Engineer: The surface this binder covers spans a helix, several strands and nearby loops, mixing hydrophobic and charged side chains. It belongs to a SnoaL-like domain-containing protein from Mycobacteriales.

The target sequence is: MTQNFSDIAALEQRVRIMEDKWQILELLSAYGPAVDSGSADDAAALWIEDGSYDVDSGMLSGQSDLKKMIKGDQHQDFIMNGSAHTLSTPHIELAGDTAVATGHTQLVVKVAGSEADFKVLRITANRWELVRVEGGWRIDRRIGRLLDGRAEARELLAAAQTITHEESANAPEAAADKNAKR

The starting minibinder, 93 residues long, is: GKKRVRLKFRYRLKSGEEVEIEVSWEVDADKDEEERRGGVKVYIMPLYPDRALVLLRVPNGFESANVPREDAPKMKKALKEAALKAQEKAAKQ

Backbone model:
């Protein structure tokens, strides 16, 4: 028995959703290796050109600020003495050509005077706002907040589910059609 | 040759609370003083919204203290001076 066109279209949409989530997971997973290896161009390319990273009390605006951070003395000392920017498996919610991911990151460094000890310098709640562009997915805006018991970090982690519900109710009618056309 | 540096640094915050960094490392006494000084740096890493890590980088790693952001600049200066003094004392023994 032949499948009708609606069955094929439904299957293609499910595959596209899975491919999108996989691409986003690969994108976000690349950050730690890029910054920990000093690959400034690779790390910055995870964002759109004028994307942003709002972390701690600062803002990194555009790919140029990201490259400057990685090339800076403090970051280079992390690299030379041993560090890891680790990522939990992010939770990803798609809305056509945009997505929101949430998750945790840790900055882990080698402890001075120890041959084997490492310590976690900070644990950060993250929200990534992502967009589909030519060549795949990129970060538009990343927000990081210290997980120190204050409500702001918890609200940041919770906002993905709230925003996803609102965006599903108000999603542009053409979101799925955009995916099919490019 | 290599000499062991030991630092036990205590610092009183504006609150009256005291923080401590205890660390050891090796310094190469055969290097000149400028090269030895380059092995010791102190950074301030802001932690949103009102904290900071004062990070001591020595050969072979980091140590840190989490302090109110307002305390970090003076602590950074004091820590760097203490670490360099301890290192030069050890290098000249």
């Amino acid at each position: 028995m032949t499948q009708n066109f609606s069955d094929i279209a439904a299957l293609e949409q499910r595959v596209r959703i899975m491919e999108d989530k996989w691409q986003i997971l690969e994108l976000l997973s690349a950050y730690g290796p890029a910054v920990d290896s000093g690959s400034a161009d690779d790390a910055a390319a995870l964002w759109i050109e004028d994307g942003s990273y709002d972390v701690d009390s600062g803002m990194l605006s555009g790919q140029s600020d990201l490259k400057k951070m990685i090339k800076g003395d403090q970051h280079q000392d992390f690299i030379m003495n041993g560090s890891a920017h680790t990522l939990s498996t992010p939770h990803i919610e798609l809305a056509g050509d945009t997505a929101v991911a949430t998750g945790h990151t840790q900055l882990v460094v080698k402890v001075a005077g120890s041959e084997a000890d490492f310590k976690v310098l900070r644990i950060t709640a993250n929200r990534w706002e992502l967009v589909r562009v030519e060549g795949g997915w990129r970060i538009d805006r990343r927000i990081g907040r210290l997980l120190d018991g204050r409500a702001e970090a918890r609200e940041l982690l919770a906002a993905a589910q709230t925003i996803t519900h609102e965006e599903s109710a108000n999603a542009p009618e053409a979101a799925a059609d955009k995916n099919a056309k490019r | 040759g290599k000499k062991r540096v030991r630092l036990k640094f205590r610092y009183r915050l504006k609150s009256g609370e005291e923080v401590e960094i205890e660390v050891s490392w090796e310094v190469d006494a055969d290097k000149d003083e400028e090269e030895r000084r380059g092995g010791v740096k102190v950074y301030i890493m802001p932690l949103y919204p009102d904290r900071a890590l004062v990070l001591l980088r020595v050969p072979n790693g980091f140590e840190s203290a989490n302090v109110p952001r307002e305390d970090a600049p003076k602590m950074k200066k004091a820590l760097k001076e203490a670490a360099l003094k301890a290192q030069e004392k050890a290098a000249k023994q």

Analyst: Every structure and outcome here comes from prediction, and no binding has been measured.

Engineer: Before I put D32E+N60G on the order sheet, does it hurt binding?

Analyst: No, it is predicted to help greatly, and this mutant becomes the parent. Binder loop residue 60 trades a backbone hydrogen bond to target N81 for one to K110, while position 32 has no lasting contact either way. Binder M45 gains packing against target Q74 and L121, though binder K41 loses its salt bridge to target D77. Glycine's flexibility may let the loop settle, but neither swap can be credited alone.

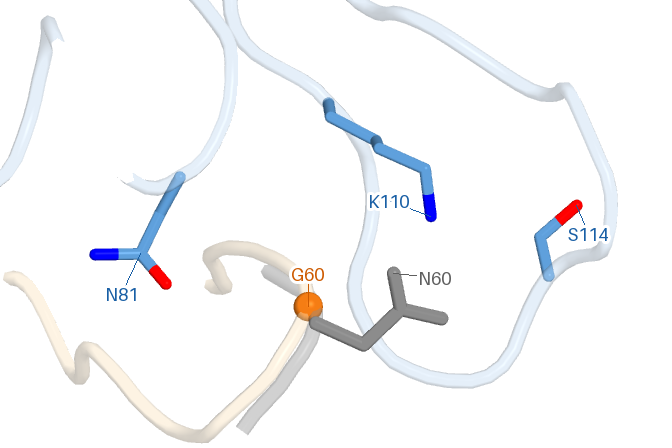
N60G with target N81, K110 and S114, showing the old side chain in gray, the new in orange and target residues in blue. Throughout, dashed lines are the polar contacts of just the one model drawn; the text counts only contacts that most of the models share.

Engineer: Does R57H+R69Q leave binding unchanged?

Analyst: No, predicted binding drops sharply. On binder strand 4, R57 forms a salt bridge with target D77. Histidine still hydrogen-bonds to target D77 and N81, but is shorter and mostly neutral. Binder helix residue 69 also loses a glancing touch on target D56. The missing charge pair may matter, although binder K41 regains its own.

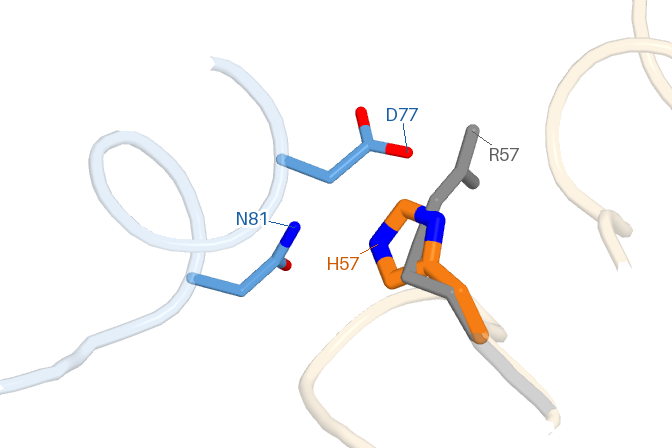
R57H with target D77 and N81, the old binder overlaid on the new pose.

Engineer: Is binding preserved, improved or reduced following Y48H?

Analyst: Improved, in the prediction, so this is the new parent. On binder strand 3, tyrosine lies against target D56, R145 and E152. Histidine keeps D56, rests against R150 and hydrogen-bonds to D148. A smaller polar ring seems to suit this charged patch.

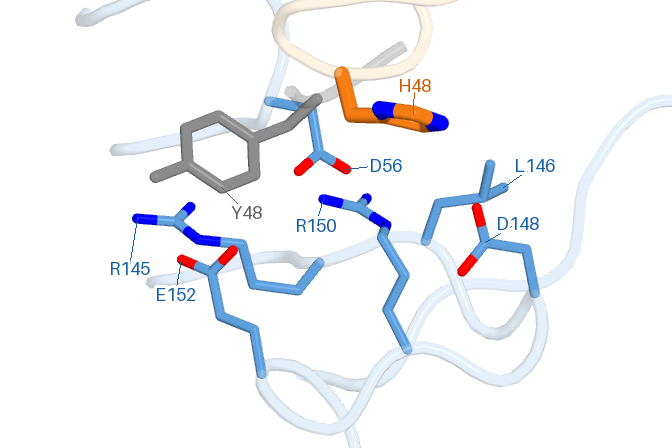
Y48H with target D56, R145, D148, R150 and E152.

Engineer: Does L53I+Q87N make the binder stickier?

Analyst: Yes, it is modelled as stickier, and both swaps join the parent. Binder residue 53, on strand 4, meets target L121 as either leucine or isoleucine, and helix residue 87 has no stable contact before or after. The contacts don't explain this gain.

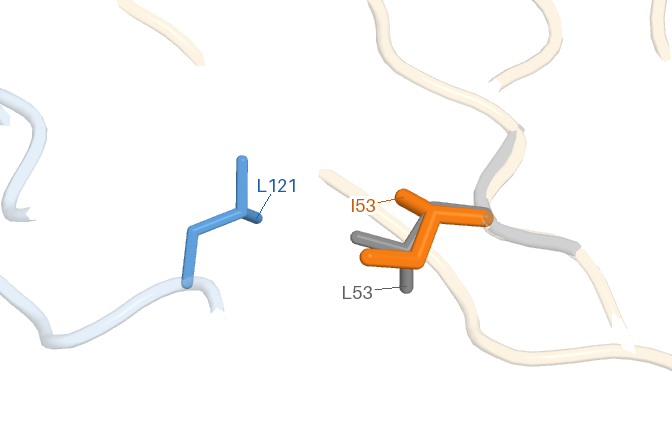
L53I with target L121.

Engineer: Is binding enhanced by R4Y+L47W?

Analyst: No, it is predicted to be greatly diminished. On binder strand 3, L47 sits against target L146, whereas tryptophan lies against target R122 instead. Binder residue 4, on strand 1, loses a faint contact with target G113. The large ring may fit poorly where the leucines met, though the swaps aren't separated.

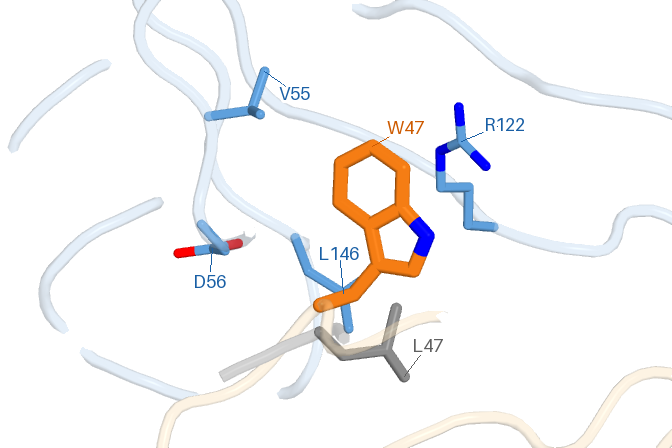
L47W with target V55, D56, R122 and L146.

Engineer: Would it bind better or worse after F62Q+E63D?

Analyst: Much worse, by the prediction. On binder strand 5, F62 nestles against target F78, N81 and V109 while its backbone pairs with those of K110 and A112. Binder E63 forms a salt bridge with target K119. The mutant can't be placed reliably, so blaming the lost ring or the shorter acid is only inference.

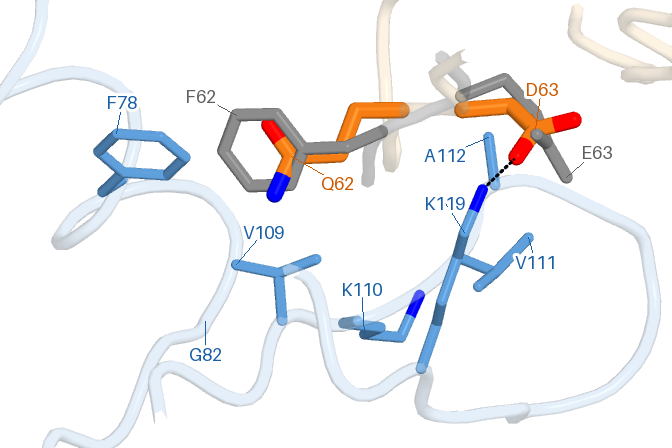
F62Q+E63D with target F78, V109, K110, A112 and K119.

Engineer: Before I order F62H+E63P, does it hurt binding?

Analyst: Yes, computed binding suffers badly, and again there is no trustworthy bound arrangement. Histidine is more polar than phenylalanine, while proline removes the charge facing target K119 and may distort the binder strand. Either could contribute.

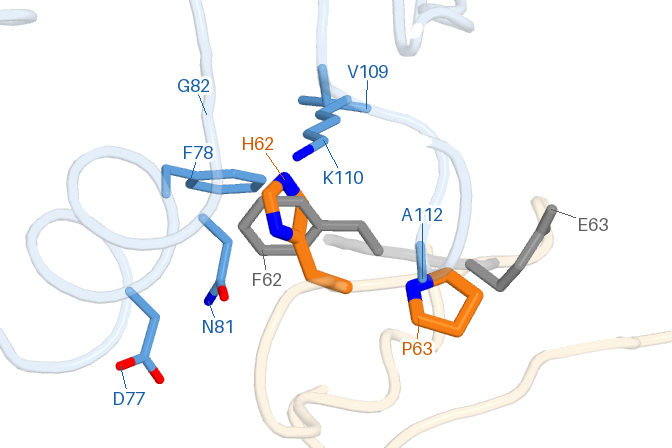
F62H+E63P with target F78, N81, V109, K110 and A112.

Engineer: Does R57W+E63R leave binding where it is?

Analyst: No, predicted binding falls steeply. The mutant's placement is too uncertain to read contacts from. Chemically, tryptophan can't keep the salt bridge to target D77, and arginine would bring a positive charge toward the positive target K119.

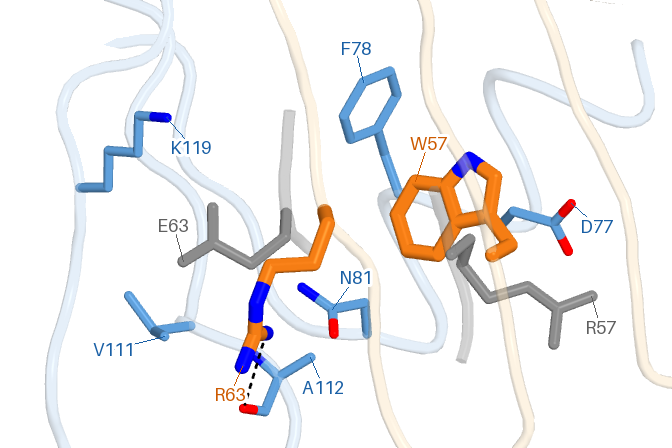
R57W+E63R with target D77, F78, N81 and K119.

Engineer: Following K41R, is binding preserved, improved or reduced?

Analyst: Preserved, as modelled, and the parent keeps its lysine. On binder strand 3, K41 only grazes target D73 and D77, while arginine makes a salt bridge with D77. Binder Y43 and R57 already engage that aspartate, which may be why another partner adds little.

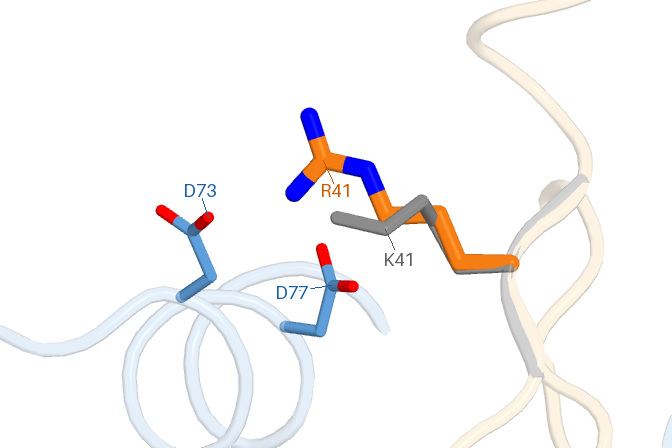
K41R with target D73 and D77.

Engineer: Does I44T+L47N make it stickier?

Analyst: No, it is expected to be far less sticky. Binder residue 44 loses its light touch on target Q74, and residue 47 leaves target L146. Binder Y43, M45 and L55 also lose packing against target D77, F78 and L121, respectively. Making strand 3 more polar at these positions seems to loosen the surrounding interface.

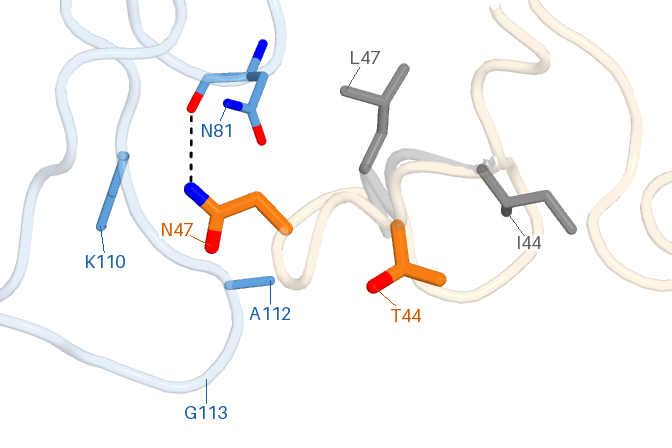
I44T+L47N with target N81, K110, A112 and G113, the old binder overlaid on the new pose.

Engineer: Does Y43D+F62Y enhance binding?

Analyst: No, predicted binding is much diminished. On binder strand 3, Y43 lies along target helix residues D73, Q74 and D77, hydrogen-bonding to D77 and the backbone of D73. Aspartate gives that up and puts a negative charge beside D77. Binder Y62 keeps the phenylalanine's contacts and adds hydrogen bonds to the target backbone, so Y43D is the likelier cause, though it isn't isolated.

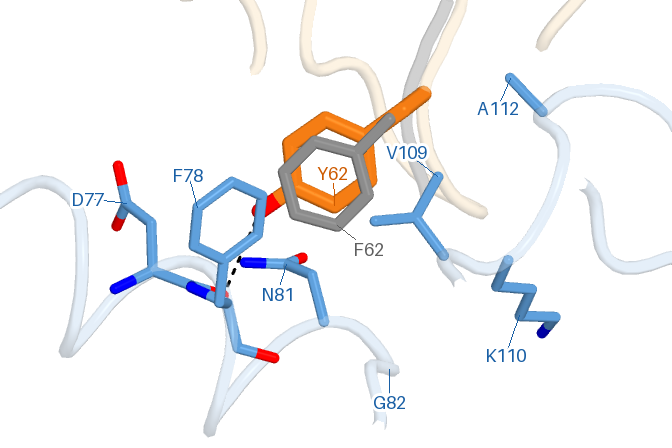
F62Y with target D77, F78, N81 and V109.

Engineer: Is binding better or worse after R4Q+F62L?

Analyst: Far worse, as computed. Binder L62 still touches target F78, N81 and V109, but its backbone pairing with K110 and A112 is gone. Binder residue 4 also stops brushing target G113. An aromatic ring may help hold strand 5 in position for that pairing.

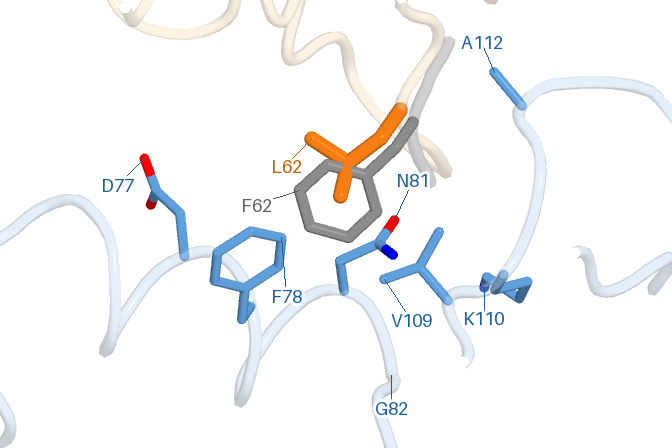
F62L with target F78, N81, V109, K110 and A112.

Engineer: Before Y43Q goes on the order sheet, does it hurt binding?

Analyst: Yes, predicted binding suffers greatly. Glutamine touches only target Q74, losing the tyrosine's packing and hydrogen bonds with D73 and D77. Binder K41 picks up a salt bridge to target D77 without rescuing the mutant. This lone, uncharged swap suggests that the tyrosine itself matters, beyond any repulsion from the earlier aspartate.

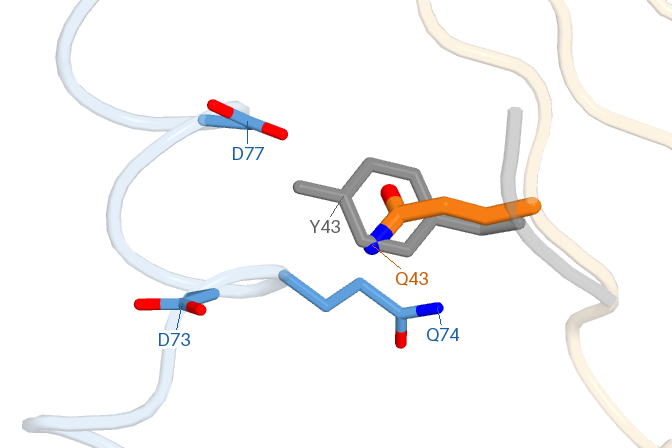
Y43Q with target D73, Q74 and D77.

Engineer: Is binding unchanged by L55M+G60A?

Analyst: No, modelled binding goes down a long way. On binder strand 4, L55 spans target F78 and L121, but methionine keeps only F78. In the current parent, the G60 backbone bonds to target N81 as well as K110, and alanine keeps only K110. Binder S24 also loses its backbone bond to target G113. Poorer packing, a stiffer loop or both could be responsible.

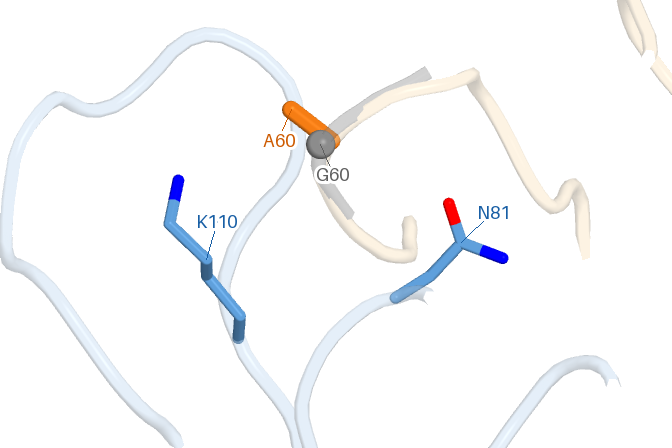
G60A with target N81 and K110.

Engineer: Is binding preserved, improved or reduced with L47R+F62H?

Analyst: Greatly reduced, in the prediction. Yet binder R47 still meets target L146, and binder H62 keeps the phenylalanine's contacts while adding a hydrogen bond to the target K110 backbone. The contacts don't account for the drop, though burying polar groups against hydrophobic ones could be costly.

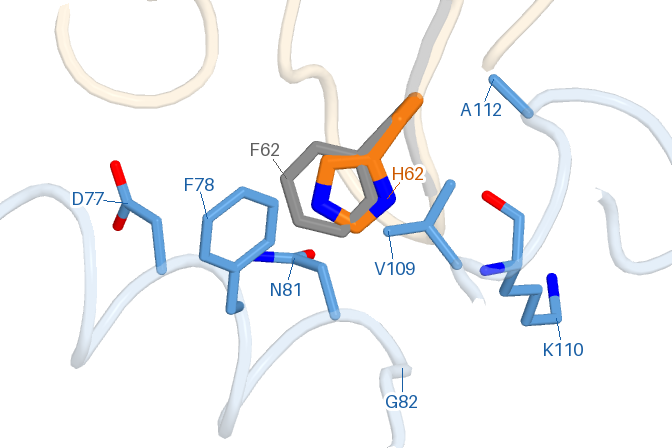
F62H with target F78, N81, V109, K110 and A112.

Engineer: Does M45F+R57I make the binder stickier?

Analyst: No, it is predicted to be much less sticky. On binder strand 3, M45 touches target F78 and L121, while phenylalanine shifts to L121 and R122. Binder I57 rests against target D77, F78 and N81 but can't form arginine's salt bridge. Binder K41 gains one with D77, apparently without making up for these changes.

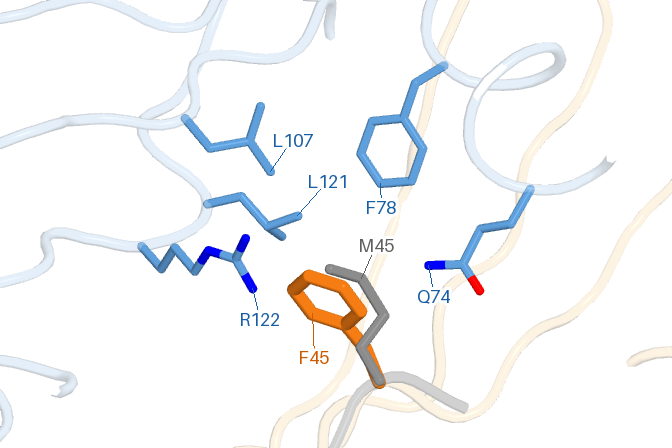
M45F with target F78, L107, L121 and R122.

Engineer: Which design comes out best overall?

Analyst: The parent carrying D32E+Y48H+L53I+N60G+Q87N. It is predicted to bind far better than the starting design, with a confidently modelled interface.

Its sequence is: GKKRVRLKFRYRLKSGEEVEIEVSWEVDADKEEEERRGGVKVYIMPLHPDRAIVLLRVPGGFESANVPREDAPKMKKALKEAALKANEKAAKQ

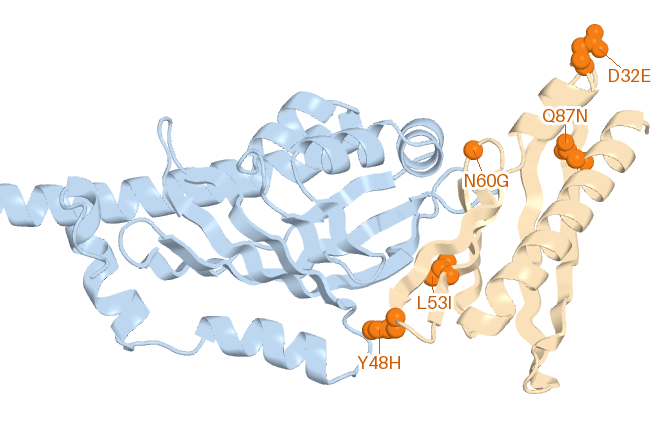
The whole final complex, with the target pale blue, the binder pale orange and side chains that differ from the start as orange spheres.

Engineer: So what does this target want from a binder?

Analyst: The predictions favor a hydrophobic center, with binder M45, I53, L55 and F62 covering target F78, V109 and L121, and binder L47 meeting target L146. At the target helix, they favor tyrosine at binder position 43 for packing and hydrogen bonds, and arginine at 57 opposite target D77. Around the edge, they favor histidine at binder 48 beside target R150, an acid at 63 opposite target K119, and glycine at 60, next to the backbone pairing with target K110 and A112.

They disfavor polar or bulky replacements for binder L47, replacing Y43 or F62, removing the charges at 57 and 63, and placing an acid beside target D77. The evidence is cleanest for Y43 and H48, since the other preferences rest on paired swaps. An extra salt bridge or hydrogen bond doesn't by itself promise better predicted binding.